Side-chain edits in a minibinder directed at Bacteroidota MutS

The binder covers a surface rich in lysine and arginine, formed by a helix, a neighboring strand and nearby loops of the DNA mismatch repair protein MutS from Bacteroidota. The target sequence may represent a single domain of that protein. All structures here are modeled, and the effects on binding are estimates that have not been tested by experiment.

Target sequence: MSKLILDLHPIYNQTKNIDKSLTEIIDDAISKKIKLVEIIPGKGSGQLKKKVIRFLQQPSIKSKYHRIEKDSDNFGKLYVHFKF

Starting binder, 94 residues: MRRLRIRVHALYLRVYYPFAFISDFLNNREDAAEERFEERGSERDRRLIRIIRRLYRIVNRILNAIDRPFFPILDILERLEEEEERRNGGGGQQ

Here is the predicted structure of the unmutated complex.
């Protein structure tokens, strides 16, 4: 597997479940040594994207990955890059 | 080996951080432009968004290009440093 994909569209209004899913996908990527996680916050005004970025910027989570990148063609999508 | 790894990492940071700063600046400007466009719907804001996104794409291609050669080199130097430490004094009888 070259990347993991997390689609948050089905749970966009469930903050606790979003945080859990983000933690799980990041830990899964580390466990499997997958260098790229794609996060799809879903459709909307971008508020969920901002919540996801805020979560990822917490020190305990930020230490687990290298960099966040917005997709060049779809700024609603996020890539989380890992270094192993 | 430790001194070499530190020097290479410092060089990486000197190259990486200017572009990382620009990427963050463009991201913040893009977010602000999107917010204004949602409020006003102006064509000026739409054009600004497109320009910022193009610049952001270029800068992030540069960041990826910087990472590509440096990370394998730093990884190799780290492994050699760990191996040296095991031989010179870190290794117990285990």
């Amino acid at each position: 597997m070259s990347k993991l994909i997390l689609d948050l569209h089905p749970i966009y209004n469930q903050t606790k479940n979003i945080d859990k899913s983000l933690t799980e996908i990041i830990d899964d990527a580390i466990s499997k040594k997958i260098k790229l996680v794609e996060i799809i916050p879903g459709k909307g005004s971008g508020q969920l994207k901002k919540k996801v970025i805020r979560f990822l910027q917490q020190p305990s989570i930020k230490s687990k990955y290298h960099r966040i990148e917005k997709d060049s063609d779809n700024f609603g999508k996020l890539y989380v890059h890992f270094k192993f | 080996m430790r001194r070499l790894r530190i020097r290479v990492h410092a060089l990486y940071l000197r190259v990486y951080y200017p572009f990382a700063f620009i990427s963050d600046f463009l991201n913040n400007r893009e977010d602000a432009a999107e917010e204004r466009f949602e409020e006003r719907g102006s064509e000026r804001d739409r054009r600004l968004i497109r320009i910022i996104r193009r610049l952001y794409r270029i800068v992030n291609r540069i960041l990826n290009a910087i990472d590509r050669p440096f990370f394998p080199i730093l990884d190799i130097l780290e492994r050699l440093e760990e191996e040296e430490e095991r031989r010179n004094g870190g290794g117990g009888q285990q």

Each candidate is made from, and compared with, the working design, meaning the best so far. Edits always refer to the binder, which meets the target through its first and second helices.

The first candidate, Asn60Ala/Leu63Ile, alters the second helix. Asn60 hydrogen-bonds to target Arg67 and rests against Glu69, while Leu63 also lies against Arg67. With these edits in place, the target is predicted to be engaged less well, and they are dropped. The model yields no reliable placement of the binder. Alanine cannot make the side-chain hydrogen bond, which is a plausible cause, but the branching of isoleucine near the backbone could also matter.

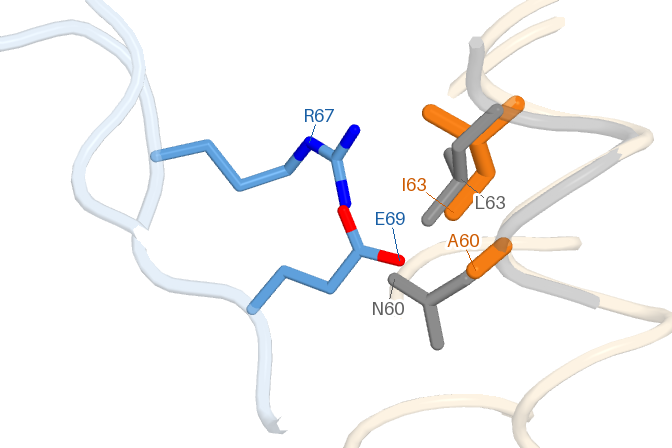
Asn60Ala/Leu63Ile laid onto the earlier design's pose near target Arg67 and Glu69, with old side chains in gray, new ones in orange and target residues in blue. These views use one predicted model apiece and draw its polar contacts as dashes; the text counts only contacts that most of the models share.

Arg29Ala shortens a first-helix residue that has no persistent contact with the target. The edit makes computed binding essentially no different and is not kept. Ala29 is likewise out of contact, so this side chain probably contributes little to recognition.

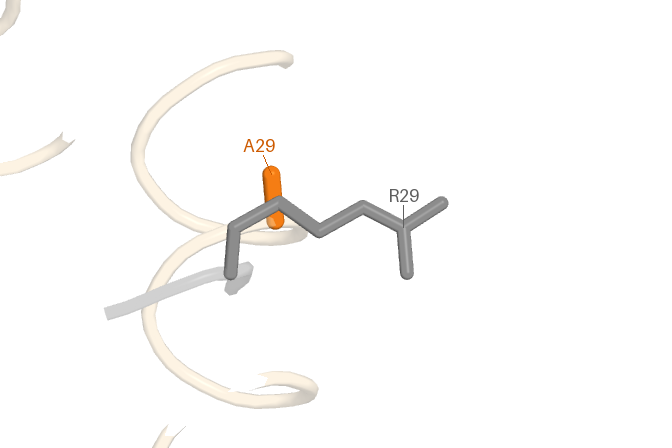
Arg29Ala, with no target residue close enough to be drawn.

Tyr12Phe/Tyr16Phe/Asp31Leu also lies in the first helix. Tyr12 grazes target His66, Tyr16 sits against it, and Asp31 forms a salt bridge with Lys70. With these edits, the modeled association seems to improve greatly, and the candidate becomes the working design. Both phenylalanines now lie against His66, with Phe16 also reaching Arg67, and Leu31 settles against Lys50 and Ile53 of the target helix. Elsewhere, binder Asp24 and Glu35 gain salt bridges to Lys62 and Arg54, respectively, and binder Asn28 hydrogen-bonds to Gln57. Removing the hydroxyls may let the rings sit closer, while leucine suits Ile53 and the hydrocarbon stem of Lys50. The gain cannot be assigned to any one edit.

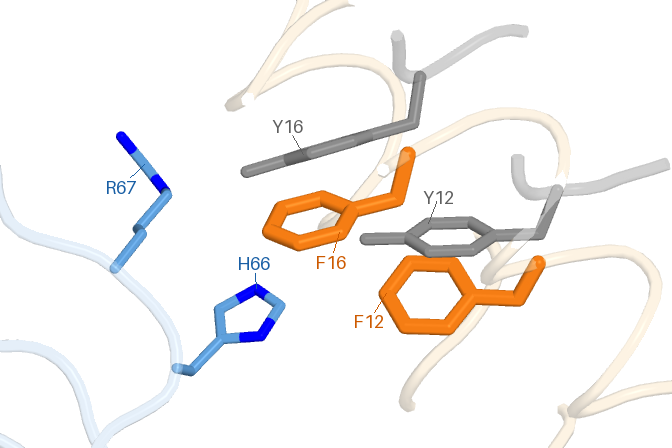
Tyr16Phe and Tyr12Phe beside target His66 and Arg67.

In Asn27Tyr/Glu38Arg/Arg57Gln, the original Asn27 hydrogen-bonds to target Lys70, Glu38 hydrogen-bonds to Gln47, and Arg57 only brushes Ser72 and Phe75. In the calculations, the combination appears to compromise binding severely, and it is discarded. No dependable complex emerges. A bulky ring at position 27 and a charge reversal facing a basic surface are both possible causes.

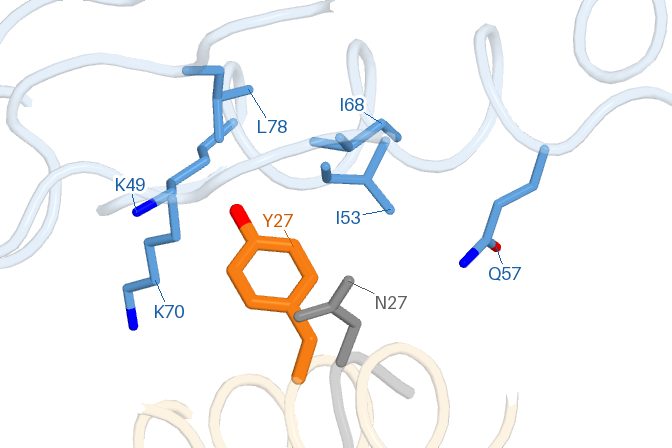
Asn27Tyr among target Lys49, Ile53, Gln57, Ile68, Lys70 and Leu78.

Glu30Met/Arg53His/Tyr56Met spans both helices. Glu30 forms salt bridges with target Lys49 and Lys70, and Arg53 leans on Phe75 close to the like charge of Lys49. Tyr56 lies along Lys70 and hydrogen-bonds to its backbone. Carrying these edits, the design is expected to be a much weaker binder, and it is set aside. Its position on the target is uncertain, but methionine can reproduce neither the glutamate's charge nor the tyrosine's hydrogen bond, so the hold around Lys70 probably suffers.

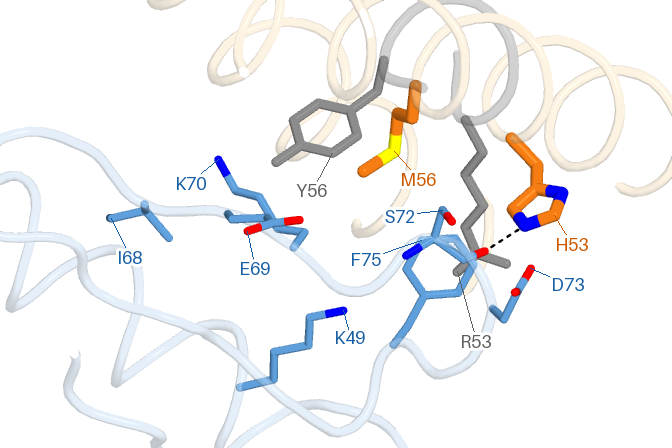
Tyr56Met and Arg53His near target Lys49, Glu69, Lys70, Ser72 and Phe75.

Phe71Leu replaces a second-helix ring that touches target His66 and Lys83. Its predicted effect is to strengthen binding, and it enters the working design. Leu71 keeps only the contact with Lys83, while binder Glu35 loses its bridge to Arg54 and binder Leu63 eases away from Arg67. These losses do not explain the gain, although a smaller side chain may fit more comfortably here.

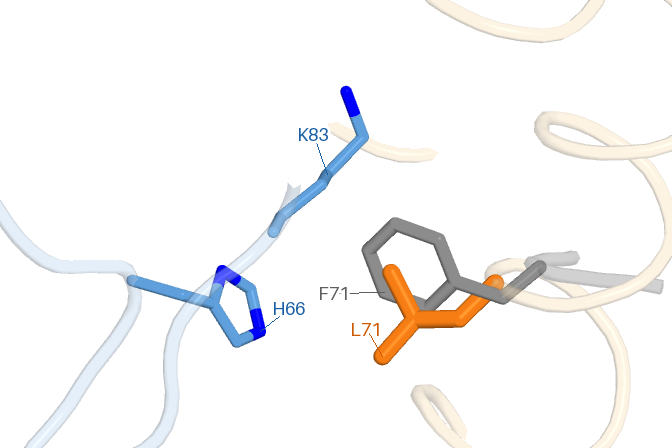
Phe71Leu beside target His66 and Lys83.

Glu35Asp/Tyr56Leu changes a glutamate now paired with target Lys50 and the tyrosine that holds Lys70. With both edits in place, the target is engaged far less well in the model, and neither is retained. Asp35 bridges to both Lys50 and Arg54, but Leu56 makes only glancing contact with Lys70 and has no hydroxyl for its backbone. Binder Asn60 also loses its hydrogen bonds to Arg67 and Glu69, and binder Glu30 its bridge to Lys49. Because the aspartate still finds partners, loss of the tyrosine is the likelier cause.

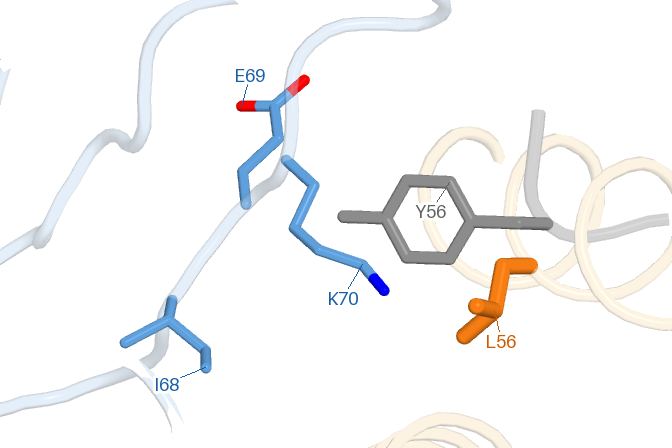
Tyr56Leu near target Ile68, Glu69 and Lys70.

Asn27Ile/Ile51Arg replaces the asparagine that touches and hydrogen-bonds to target Lys70, together with a second-helix isoleucine that has no regular target contact. The pair leaves predicted binding about the same and is not carried forward. Ile27 lies against target Ile53, and Arg51 stays clear of the interface. Binder Glu38 gains a salt bridge to Lys50, while binder Arg53 approaches the like charge of Lys70. A nonpolar contact may be compensating for the lost hydrogen bond.

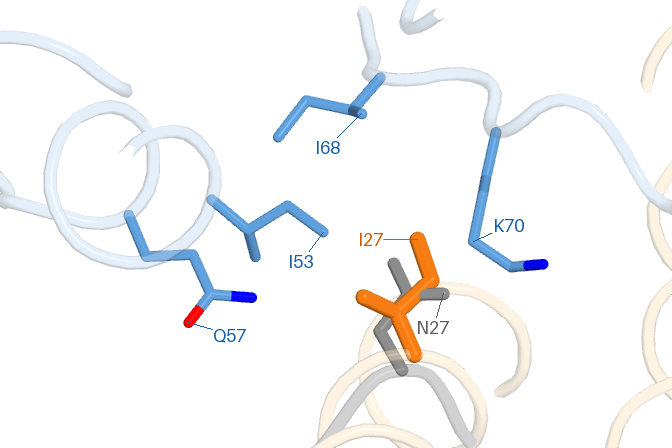
Asn27Ile among target Ile53, Gln57, Ile68 and Lys70.

Leu31Asp/Arg57Leu/Leu71Trp changes the leucine against target Lys50 and Ile53, the arginine skimming Ser72, and the leucine against Lys83. With these edits, the computed association seems to deteriorate sharply, and the working design stands. Asp31 bridges to Lys49 and Lys70, Leu57 meets Ser72 and Phe75, and Trp71 spreads over Lys35, Phe82 and Lys83. However, the nonpolar contact from position 31 to Ile53 disappears, as do the hydrogen bonds from binder Asn27 and Glu38. The new contacts apparently do not make up for this, and tryptophan may also be too large.

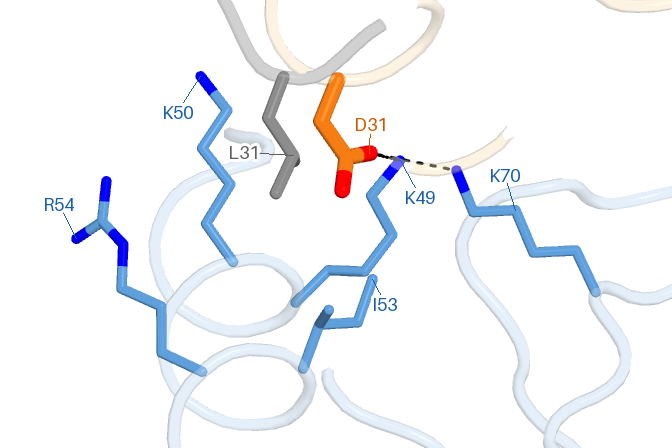
Leu31Asp near target Lys49, Lys50, Ile53, Arg54 and Lys70.

Phe12Ser/Asn27Leu/Leu71Ala alters the residues that contact target His66, Lys70 and Lys83, respectively. In the model, these edits appear to impair binding greatly, and they are dropped. Leu27 nestles among Ile53, Ile68 and Lys70, but Ser12 leaves His66 and only grazes Lys83, while Ala71 loses touch with the target. Several salt bridges rearrange as well. The two small side chains probably leave the area around His66 and Lys83 poorly covered, masking whatever Leu27 contributes.

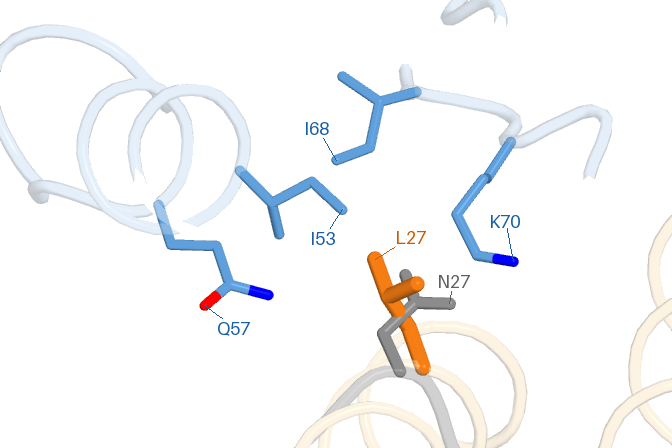
Asn27Leu among target Ile53, Gln57, Ile68 and Lys70.

Asn60Asp/Glu78Ser changes the asparagine that hydrogen-bonds to target Arg67 and Glu69, along with a glutamate at the fringe of Phe84. Carrying this pair, the design is predicted to be a far weaker binder, and it is not kept. Asp60 forms a salt bridge with Arg67 but sits near the negative charge of Glu69, and Ser78 has no lasting contact. Binder Glu30 and Glu34 lose their bridges to Lys49, and binder Asn28 its bond to Gln57, although other bridges form. A neutral amide, able both to donate and to accept hydrogen bonds, probably suits these oppositely charged neighbors better than an acid.

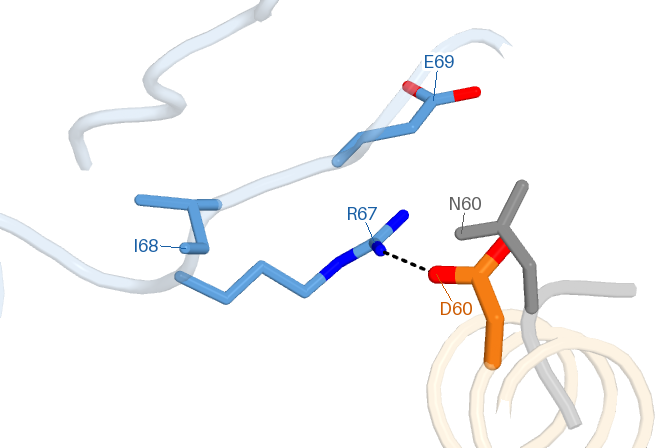
Asn60Asp beside target Arg67, Ile68 and Glu69.

Asn27Tyr, now made alone, again removes the amide that bonds to target Lys70. Its computed effect is to weaken binding drastically, and it is discarded. The binder cannot be placed with any certainty. Since isoleucine is tolerated here, the likely problem is fitting a large ring between the target's helix and strand. This edit could by itself account for the earlier result with Asn27Tyr/Glu38Arg/Arg57Gln.

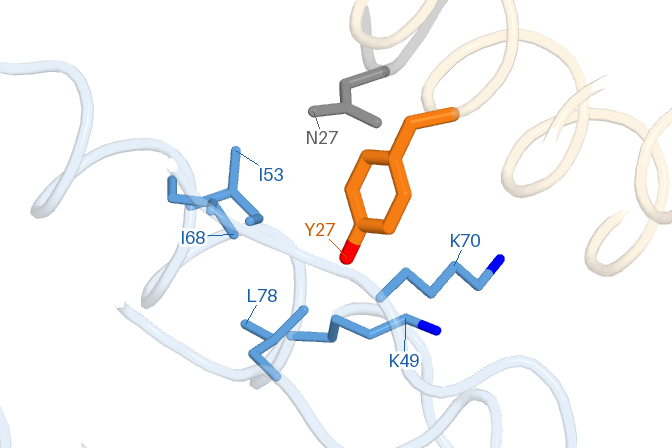
Asn27Tyr among target Lys49, Ile53, Ile68, Lys70 and Leu78.

Leu31Met/Tyr56Leu/Leu63Val changes the leucine against target Lys50 and Ile53, the tyrosine bonded to Lys70, and a leucine lightly touching Arg67. With these edits in place, the target is expected to be engaged much less well, and the working design is unchanged. No trustworthy arrangement of the complex is found. Suspicion falls again on the missing tyrosine, though the other edits cannot be cleared.

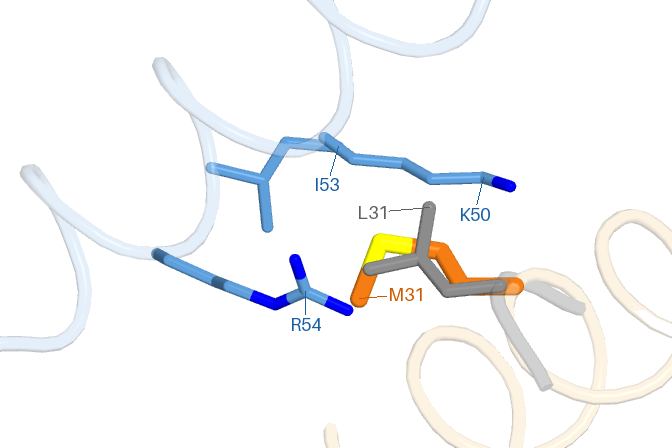
Leu31Met near target Lys50, Ile53 and Arg54.

Ala20Asn/Asn27Ile pairs a first-helix position lacking stable target contact with the asparagine bonded to Lys70. The pair makes modeled binding stronger and is adopted into the working design. Asn20 lightly touches target His66 and Arg67, Ile27 fits against both Ile53 and Lys70, and binder Glu30 loses its bridge to Lys49. Isoleucine plausibly supplies nonpolar surface without excess bulk. However, it gave no net gain alongside Ile51Arg, so the improvement may depend on Asn20 or on keeping binder Ile51.

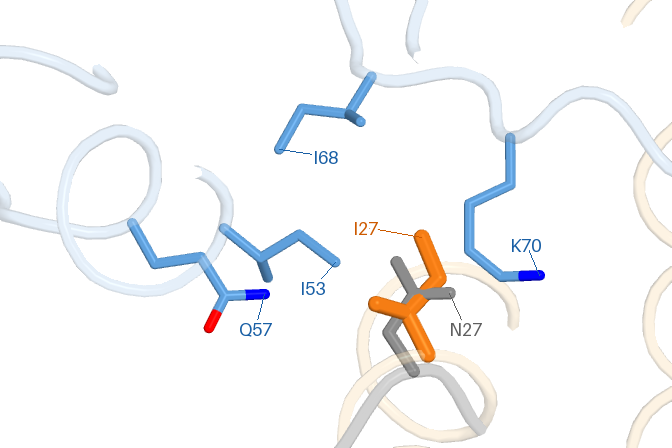
Asn27Ile beside target Ile53, Gln57, Ile68 and Lys70.

Leu63Arg replaces the second-helix leucine that just reaches target Arg67. With this edit, the predicted association seems to deteriorate greatly, and leucine is retained. Arg63 puts a positive charge next to Arg67, which loses its contact with binder Phe16 and its hydrogen bond to binder Asn60. The bond from binder Asp67 to His66 also disappears. Repulsion probably unsettles this whole cluster, showing how a position with little contact can still be sensitive to charge.

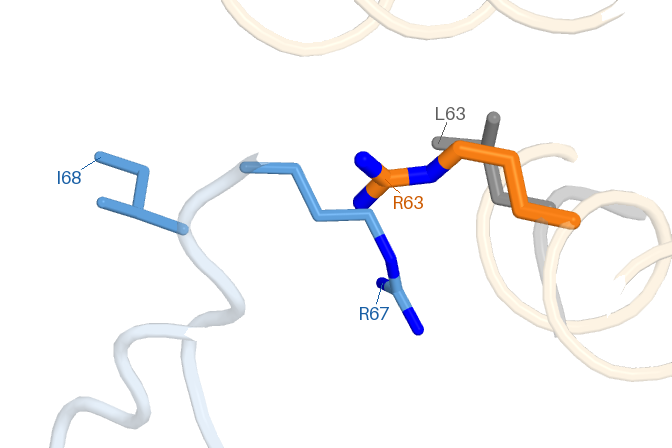
Leu63Arg near target Arg67 and Ile68.

Tyr56Ile/Leu63Thr/Asn64Trp changes the tyrosine holding target Lys70, the leucine beside Arg67, and an asparagine hydrogen-bonded to Arg67. In the calculations, the set appears to compromise binding severely, and it is dropped. Ile56 only skims Lys70 and Ser72, Thr63 rests against Arg67, and Trp64 finds no consistent partner. Binder Asn60 and Asp67 lose their hydrogen bonds as well. Some new contacts form elsewhere, but they probably cannot replace the polar network along the strand.

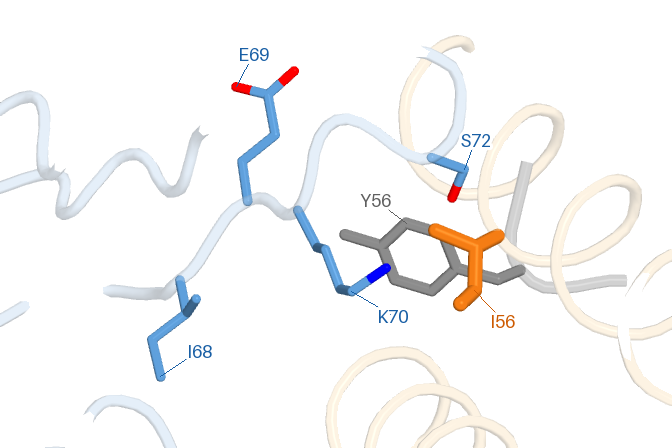
Tyr56Ile near target Ile68, Glu69, Lys70 and Ser72.

Ile27Glu/Asn28Thr/Glu35Asp alters the isoleucine against target Ile53 and Lys70, the asparagine bonded to Gln57, and the glutamate currently bridging to Arg54. Carrying these edits, the design is computed to be a much weaker binder, and it is set aside. Glu27 touches the same residues but forms no salt bridge, and Thr28 only brushes Gln57. Asp35 bridges to Lys50 and Arg54, while binder Glu34 loses its bridge to Lys49. An unpaired charge beside Ile53 and the lost hydrogen bond are both plausible costs.

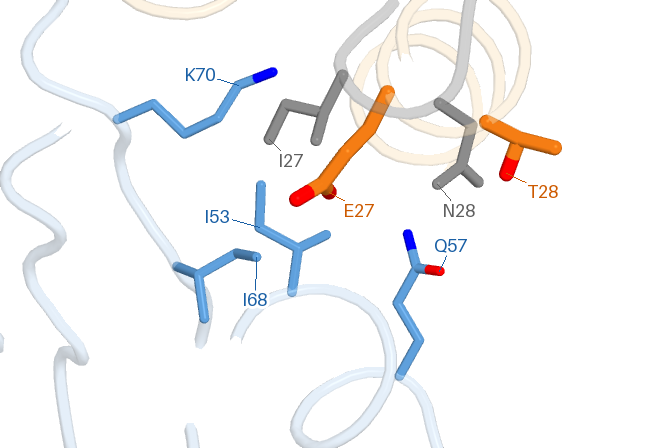
Ile27Glu and Asn28Thr near target Ile53, Gln57, Ile68 and Lys70.

The best design overall carries Tyr12Phe/Tyr16Phe/Ala20Asn/Asn27Ile/Asp31Leu/Phe71Leu. It is predicted to bind far better than the starting design, and its interface is modeled with confidence.

Final binder: MRRLRIRVHALFLRVFYPFNFISDFLINRELAAEERFEERGSERDRRLIRIIRRLYRIVNRILNAIDRPFLPILDILERLEEEEERRNGGGGQQ

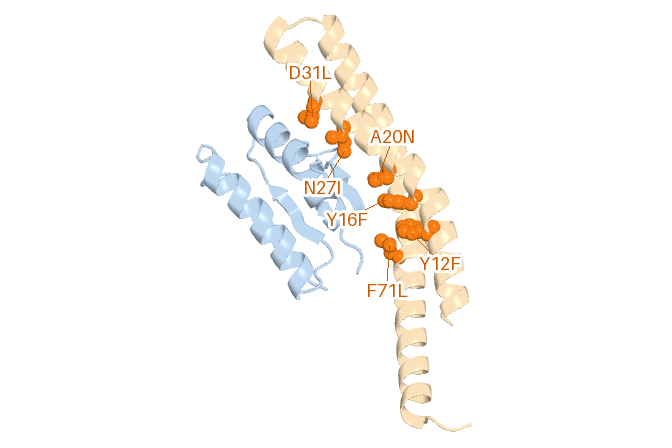
The whole final complex, with the target in pale blue, the binder in pale orange and side chains that differ from the start as orange spheres.

For this target, the predictions favor nonpolar contacts flanked by acidic side chains, although much of the evidence comes from combined edits. On the binder's first helix, Phe12 and Phe16 cover target His66, and the medium-sized aliphatic Ile27 and Leu31 meet target Ile53 and nearby lysines. Binder Asp24, Glu30, Glu34, Glu35 and Glu38 pair with target Lys62, Lys70, Lys49, Arg54 and Lys50, respectively, while the amide of binder Asn28 bonds to Gln57.

On the second helix, the predictions favor Tyr56 for its hydrogen bond to the backbone of target Lys70, neutral amides at 60 and 64 facing target Arg67, and leucine over phenylalanine at 71 beside target Lys83. Binder Asp67 and Asp75 add salt bridges to target Arg67 and Lys35. The clearest choices to avoid are tyrosine at 27 and arginine at 63. Less direct evidence argues against replacing Tyr56, shrinking positions 12 and 71 to serine or alanine, and placing acids at 27, 31 or 60, however basic the surrounding surface.